A small protein that binds a surface rich in nonpolar side chains faces a chemical trade-off. Covering those side chains releases ordered water, but any polar group buried along with them loses its solvation and needs a new partner. The target here was a bacterial class 2 adenylate cyclase, at a site where strands bearing F, Y, I and L side chains lie beside a helix bearing V and A. The binder was a 76-residue miniprotein. All structures and binding effects described here were predicted by computation, and none was measured.

Target sequence: MKEIEIKILGIEKALLEHKIRALGGFKIGGGMMVVRHFDFPDGRLRAKGKLIRVRSIGDEVHEFAYKGPKIKSGKCKVREEIQALVSDPSAVCRVLDAVGMKETFYCEKKRDSWELDGVHIDIDRYPKGIIYAEIEGRSEKIVYGVLEKLKLENIEVSCETAEALFKRKWPKIKLNGLRF

Starting binder sequence: MVTIVDVRREDGGFRLRVRLELPVGSSPGDPSLDLDVPVRPPSARPGRPLTTRDLRAAKRYAVDTARAFRARLLAA

Computed backbone of the complex, before any changes:
């Protein structure tokens, strides 16, 4: 399944949440997130633009995901995503270790998730005061339509990965290892 | 090497537990991974009972998801 996603920089959390509510949006979840990526010692997945991720929200929701390479699609990039939930993330990590993989990335963030007009809006807060939103939906028209309705000022739209974005916007802050 | 090991009903859909076996060498005891795949049928609506057709479709989707996952892990 392919989804269209953009990142919105320069947002203020309370204002954005107010605007989402005013347009009929509602909160669907959130919490402390722990993100781990896995790769082989030679880095072969990263070299091919691929990603294996184990992600937890609190102690109750654990996600295991594969993401394929980003490919250009219009003004955005898309990638294959295969994901499932797991009840025992430690067992997943042991299986990944048994097939020769190791953890290559660790990051913490706090997420507040919203739904509005068929898109998901996630507000991600990282350590050191870094914040941005992500808008995800089924088409570019829907995603940018919602962005326009929000009437946000002084923002920047990006299609970068979080890693690329941090290197560009916050080069003194290393995303890998970032924790509260 | 992909087996459905549990099926439960959830709010408006199913949650299927699927076991992936990952061959590593020729010995018994290949590592395995249990995935939980939540599935909501496209025709789901409040008050509508989930049907046998809905369950069959959910099983197919969960197995296909797990097979794709396994293929990506093995091709790595």
């Amino acid at each position: 399944m392919k989804e269209i996603e953009i990142k919105i920089l320069g947002i203020e959390k309370a204002l954005l949440e107010h605007k989402i509510r005013a347009l009929g949006g509602f909160k669907i979840g959130g919490g402390m997130m722990v993100v781990r990526h896995f790769d082989f010692p030679d880095g072969r997945l990263r070299a091919k633009g691929k990603l294996i991720r184990v992600r937890s929200i609190g102690d109750e929701v654990h996600e295991f995901a594969y993401k394929g390479p980003k490919i250009k699609s219009g003004k955005c990039k898309v990638r294959e995503e295969i994901q499932a939930l797991v009840s025992d993330p430690s067992a997943v990590c042991r299986v990944l270790d048994a097939v020769g993989m190791k953890e290559t990335f660790y990051c913490e963030k706090k997420r507040d998730s919203w739904e509005l007009d068929g898109v998901h809006i996630d507000i991600d807060r990282y350590p050191k005061g870094i914040i941005y939103a992500e808008i995800e939906g089924r088409s570019e028209k829907i995603v940018y339509g919602v962005l326009e309705k929000l009437k946000l000022e002084n923002i920047e739209v990006s299609c970068e990965t979080a890693e690329a974005l941090f290197k560009r916007k916050w080069p003194k802050i290393k995303l890998n290892g970032l924790r509260f | 090497m992909v087996t459905i090991v549990d099926v439960r009903r959830e709010d408006g859909g199913f949650r299927l537990r699927v076991r992936l076996e990952l061959p590593v060498g020729s010995s018994p005891g290949d590592p395995s991974l249990d995935l939980d795949v939540p599935v909501r049928p496209p025709s789901a609506r409040p008050g509508r009972p989930l049907t046998t057709r809905d369950l069959r479709a959910a099983k197919r989707y969960a197995v296909d998801t797990a097979r794709a996952f396994r293929a990506r892990l093995l091709a790595a």

In the starting model, the binder's third strand ran across the site. Its P31 lay on the target's V95 and A98, L33 on F64 and V92, and L35 on F64 and A84, while D36 made a backbone hydrogen bond with the target's L85. From the binder's helix, F69 and L73 also reached F64, and R72 formed a salt bridge with the target's E80. Each mutant was built on the best design so far and compared with it. All substitutions were in the binder.

After L22→R and L73→N, predicted binding was greatly reduced. L22, on the second strand, had touched the target's V99, and L73 had rested against I52 and F64. The mutant had no reliable bound structure from which to read new contacts. Charged or polar groups probably suited these nonpolar partners poorly, although the effects of the two substitutions could not be separated.

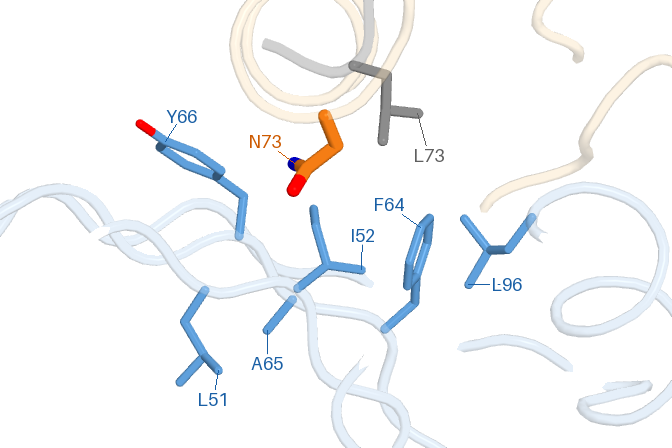
L73→N laid onto the earlier design's pose near target I52 and F64, with the old side chain gray, the new one orange and target residues blue. The close-ups each come from a single predicted structure, whose polar contacts are dashed; only those that persist from model to model count as bonds in the text.

The mutant with P31→V and V63→A was predicted to be a better binder than the starting design. V31 kept the proline's contacts with the target's V95 and A98, and the binder's V24 now touched V99. Helix position 63 made no lasting target contact as either residue. Valine suits a strand better than proline does and may have helped this segment settle, but neither substitution was tested alone. Both were carried forward.

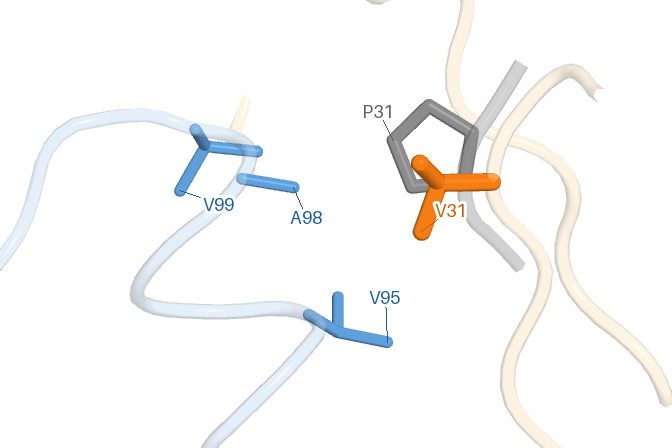
P31→V beside target V95, A98 and V99.

With L33→V and F69→Y in place, the binder was expected to fall far short of the best design so far. L33 had covered the target's F64, V92 and V95, while F69 had lain among F64, A65, Y66, I82 and Q83. No convincing complex was obtained. Valine has a shorter reach than leucine, and tyrosine adds a hydroxyl that needs a partner, so either might have spoiled the fit.

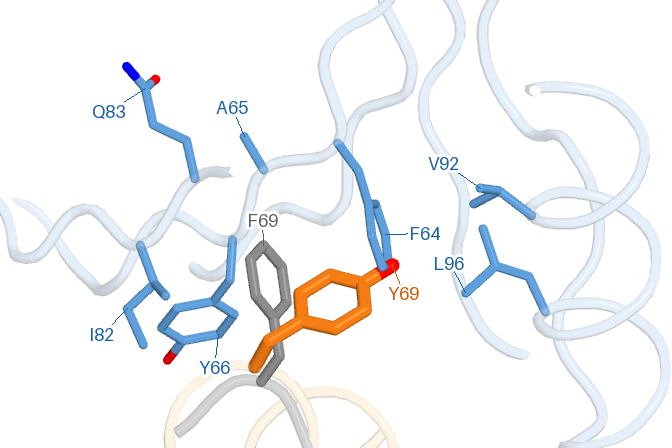
F69→Y laid onto the earlier design's pose, with target F64, Y66, I82 and Q83.

Under F69→Y and L73→F, the modelled interaction was strongly disfavoured. Both helix positions had touched the target's F64, and the enlarged pair gave no dependable pose. Crowding was a plausible cause. The recurrence of Y69 cast suspicion on its hydroxyl, though it had again been accompanied by another change.

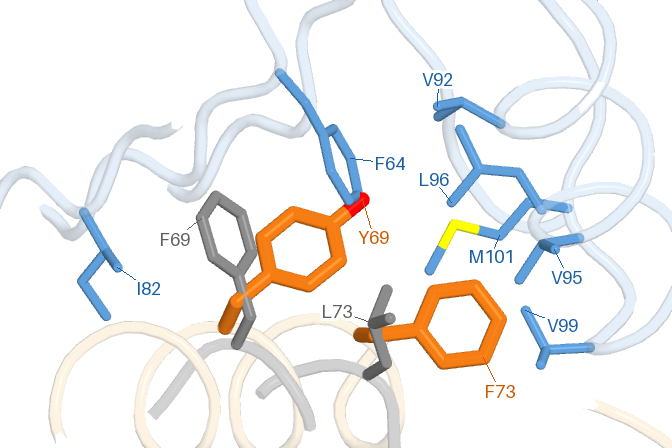
F69→Y and L73→F laid onto the earlier design's pose near target F64, I82 and L96.

When A68→E and R72→Q were present, the binder's predicted hold loosened sharply. In the helix, A68 had touched the target's I82, and R72 had lain against Y66 while pairing with E80. The mutant could not be placed with confidence. It removed a positive charge and added a negative one near the target's acidic E80, which may have been unfavourable, as may putting a carboxylate against I82.

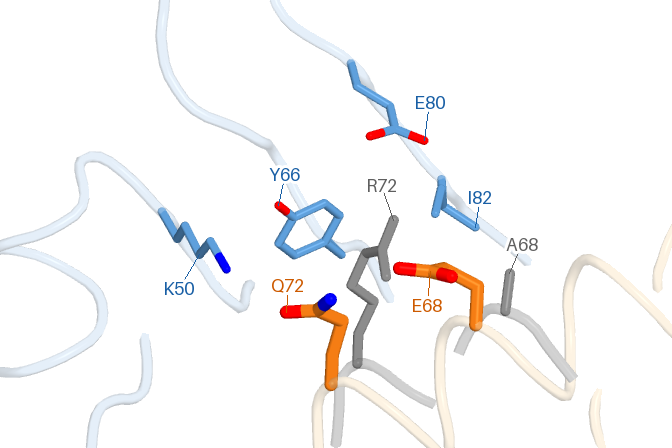
A68→E and R72→Q with target K50, Y66, E80 and I82.

In the calculation, S32→E and P38→D appeared to compromise binding severely. Both lay on the third strand. Position 32 only grazed the target's V95 before and after, but D38 gave up most of the proline's contact with L85, and the binder's V31 lost A98. Replacing a nonpolar ring with a carboxylate plausibly weakened the cover over L85, although E32 may have contributed.

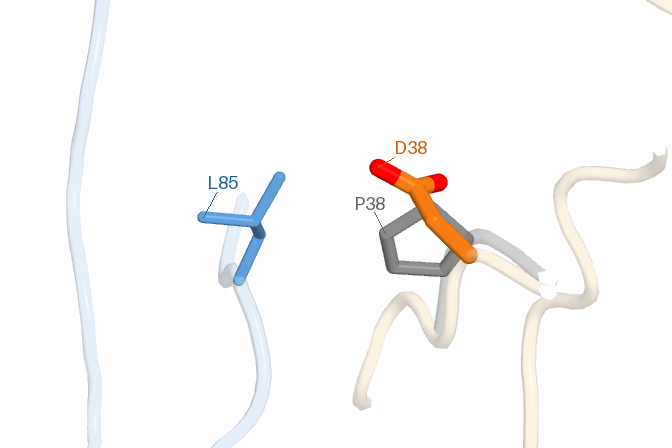
P38→D beside target L85.

Predicted binding after L33→N and R72→E was much weaker. The leucine that had covered the target's F64, V92 and V95 became a polar amide, and the arginine that had paired with E80 became an acid. No trustworthy pose emerged. Either the cost of burying an amide or repulsion between like charges could have been responsible.

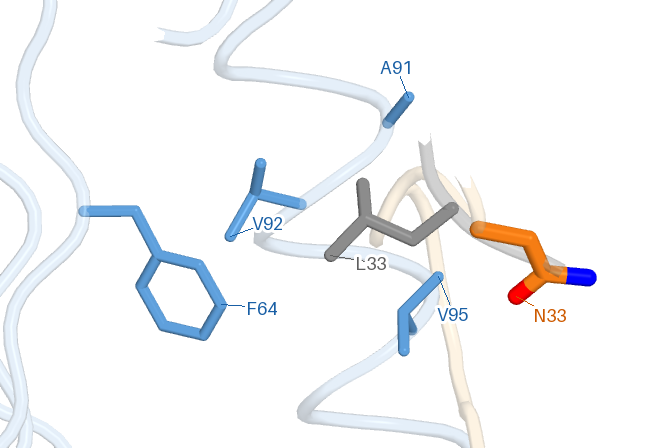
L33→N laid onto the earlier design's pose, with target F64, V92 and V95.

The L33→M and R72→W mutant was computed to be a far worse binder than the best design so far. M33 kept the leucine's partners. W72 gave up the salt bridge but touched the target's L45, I52, Y66 and M101 and hydrogen-bonded to Y66. Meanwhile, the binder's L35 and L73 lost F64, and its A68 lost I82. The bulky indole may have made its new contacts by displacing its neighbours, a reminder that one well-connected side chain need not improve the whole interface.

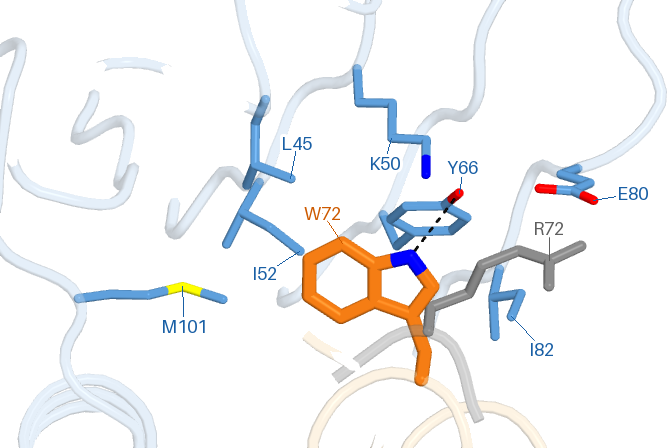
R72→W with target L45, I52, Y66, E80 and M101.

With R17→Y and L35→K in place, the binder was predicted to underperform by a wide margin. R17, on the second strand, had only brushed the target's S87, whereas L35 had sat against F64 and A84. The bound arrangement became uncertain. A lysine charge in that nonpolar space seemed the likelier problem, though Y17 could not be excluded.

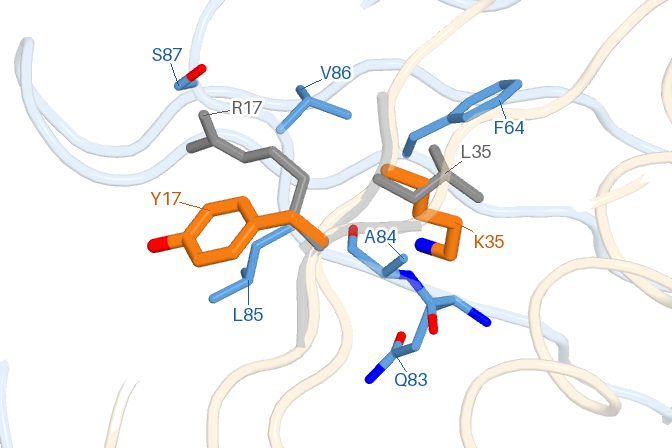
L35→K and R17→Y laid onto the earlier design's pose near target F64, A84 and S87.

Under R17→T and T65→R, the computed interaction was heavily disfavoured, and no credible complex formed. R17 had made only glancing contact with the target's S87, as had the helix residue T65 with I82 and Q83. These slight contacts did not explain so large a loss.

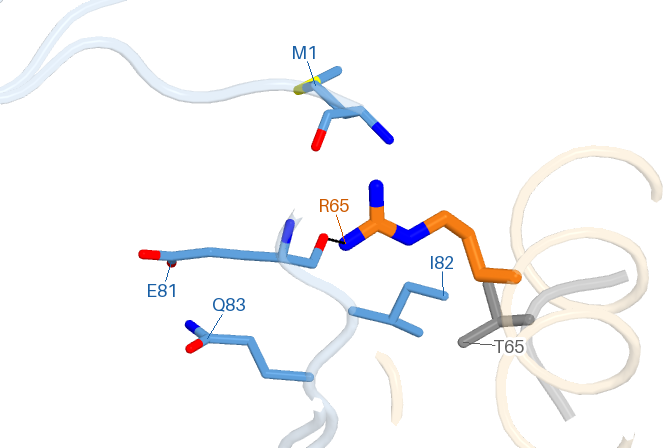
T65→R near target E81, I82 and Q83.

With L33→D and A68→Y present, the binder's hold was expected to loosen greatly. L33 had covered the target's F64, V92 and V95, and A68 had fitted against I82. The mutant had no well-defined pose. Aspartate is costly to remove from water, and a tyrosine may have been too large for the space that a methyl group had occupied.

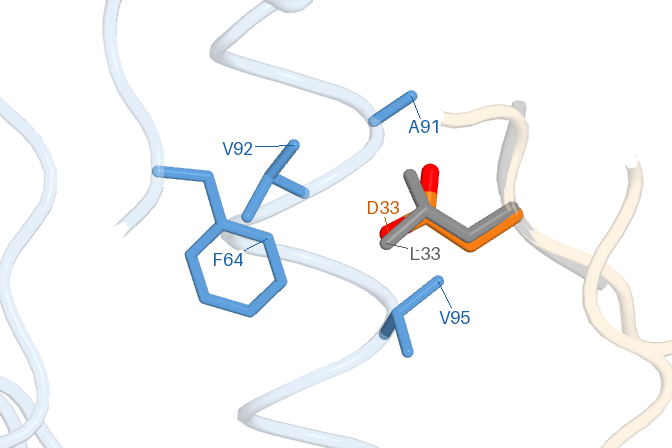
L33→D laid onto the earlier design's pose, with target F64, V92 and V95.

In the model, V24→R and G25→A appeared to boost binding. In this loop, V24 had touched the target's V99, while G25 had made no persistent contact. R24 merely skimmed A98, but A25 took over the contact with V99 and formed a backbone hydrogen bond with A98. The binder's L22 also regained V99, and its L73 regained I52. Alanine restricts the backbone more than glycine does and may have steadied the loop against the end of the target's helix, though the gain belonged to the pair. Both substitutions were carried forward.

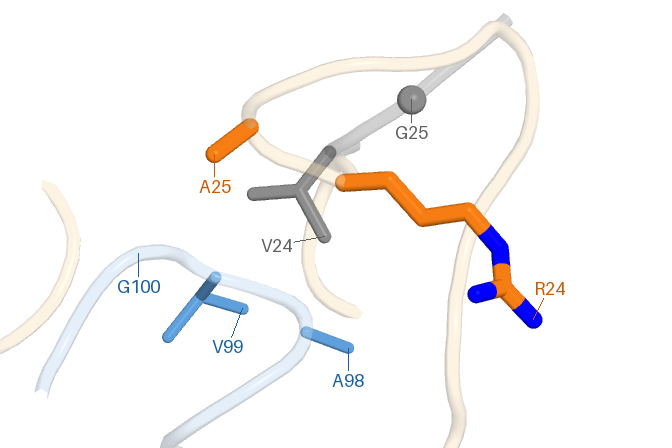
V24→R and G25→A with target A98, V99 and G100, the old binder laid onto the new pose.

After D30→T and L35→I, predicted binding was essentially unchanged. Position 30, on the third strand, had no stable target contact before or after. I35 kept the target's A84 but lost F64, while the binder's L33 picked up V95, which it had not touched in the best design so far. A nonpolar side chain of the same size seemed tolerable at 35. Neither substitution was kept.

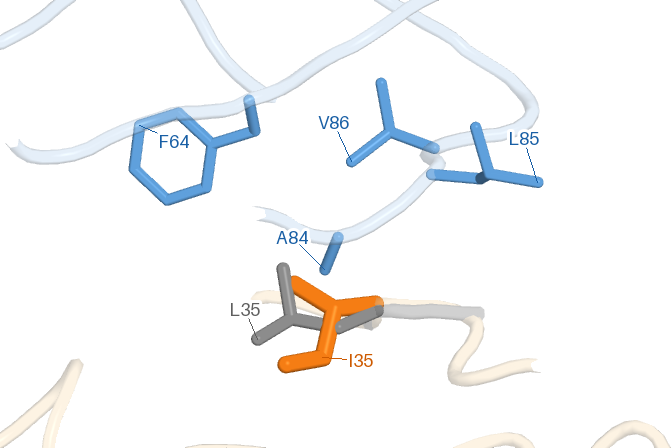
L35→I with target F64, A84, L85 and V86.

The P42→A and K59→Q mutant was predicted to be about as good a binder as the best design so far. Neither loop position 42 nor helix position 59 engaged the target steadily in either form, which fitted the lack of effect. These changes were also set aside.

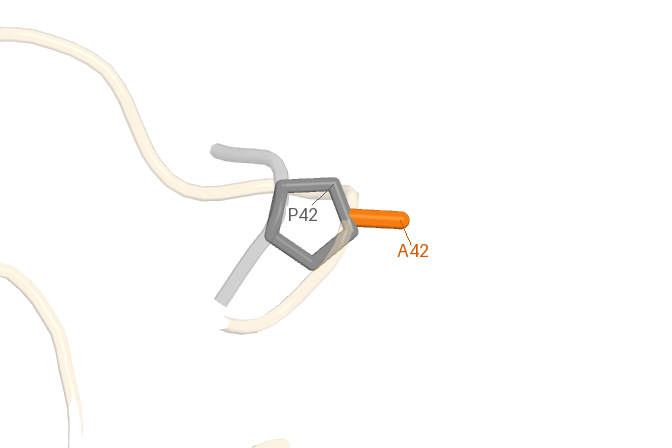
P42→A, with no target residue close enough to be drawn.

With R24→M and L33→G in place, the binder was computed to fall far behind the best design so far. R24 had scarcely reached the target's A98, but L33 had covered F64 and V92. No reliable pose was found. Glycine removed that side chain entirely and favours strands poorly, making it the more probable cause.

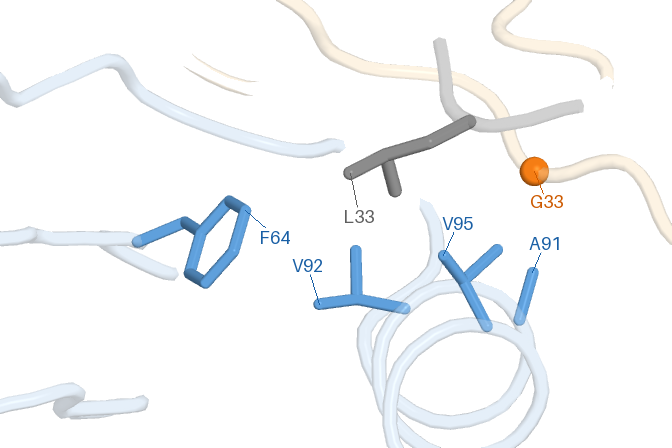
L33→G with target F64, V92 and V95.

Under D36→W and R72→I, the predicted interaction was largely unaffected. W36 preserved the backbone hydrogen bond and side-chain contact with the target's L85 and added a hydrogen bond to S87, while the binder's P38 lost L85. I72 still touched Y66 but could not pair with E80. The salt bridge was thus dispensable in this combination, although W36 may have compensated for it. Its loss alone was therefore a doubtful explanation for the earlier results at 72. The mutant was not retained.

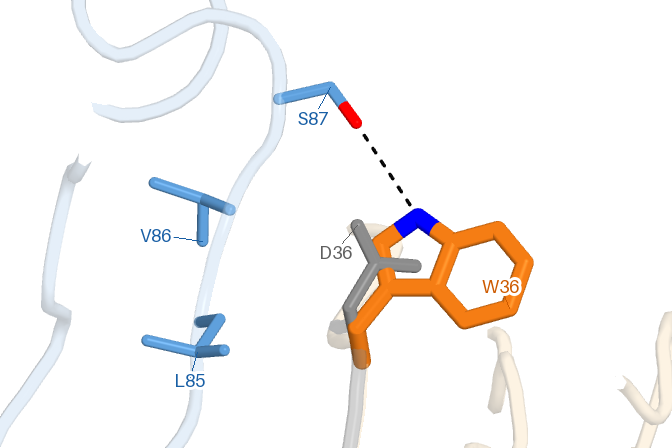
D36→W beside target L85, V86 and S87.

With L35→I and A57→E present, the binder's modelled hold stayed about the same. This time I35 touched both the target's F64 and A84, and the binder's L33 again gained V95. Helix position 57 had no regular target contact as either residue. Isoleucine again looked acceptable at 35, but neither change was adopted.

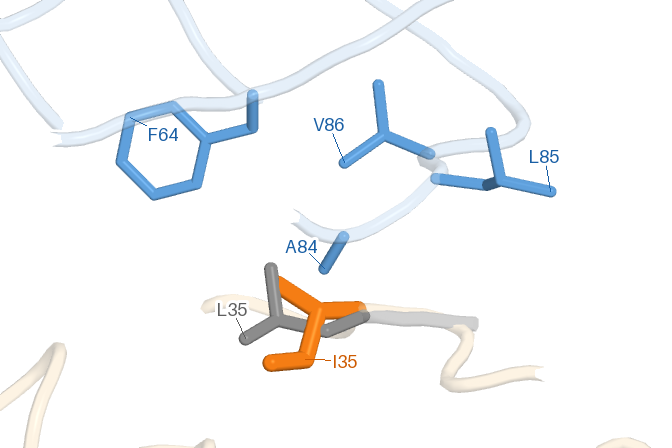
L35→I near target F64, A84, L85 and V86.

The best design overall carried V24→R, G25→A, P31→V and V63→A. It was predicted to bind far better than the starting design, and its interface was modelled with confidence.

Final binder sequence: MVTIVDVRREDGGFRLRVRLELPRASSPGDVSLDLDVPVRPPSARPGRPLTTRDLRAAKRYAADTARAFRARLLAA

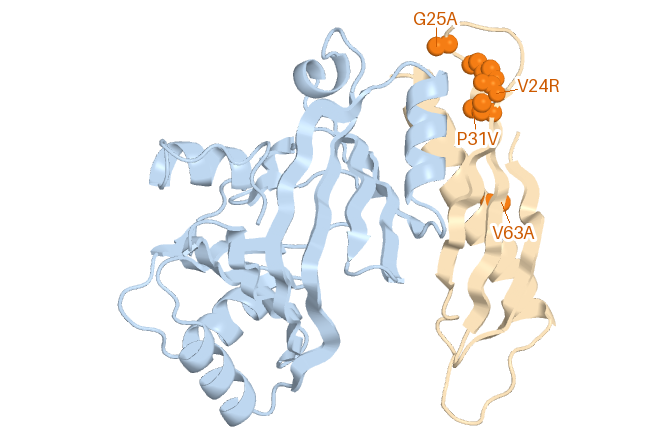
The whole final complex, with the target pale blue, the binder pale orange and side chains that differ from the start as orange spheres.

For this target, the predictions favoured close nonpolar packing around its F64, supplied by the binder's L33, L35, F69 and L73. Isoleucine also served at 35, whereas every mutant altered at 33, 69 or 73 fared much worse, though always with a second substitution. Around that centre, they favoured backbone hydrogen bonds from binder positions 36 and 25 to the target's L85 and A98, and modest nonpolar side chains, L22, A25 and V31, against the target helix that bears V95, A98 and V99. Position 68 did best as alanine, and position 72 could meet the target's Y66 with arginine or, alongside W36, with isoleucine. The changes to avoid appeared to be polar or charged groups on the nonpolar patch, lost side-chain volume at 33, extra bulk on the binding face of the binder's helix, and added acids facing the target's E80 or L85.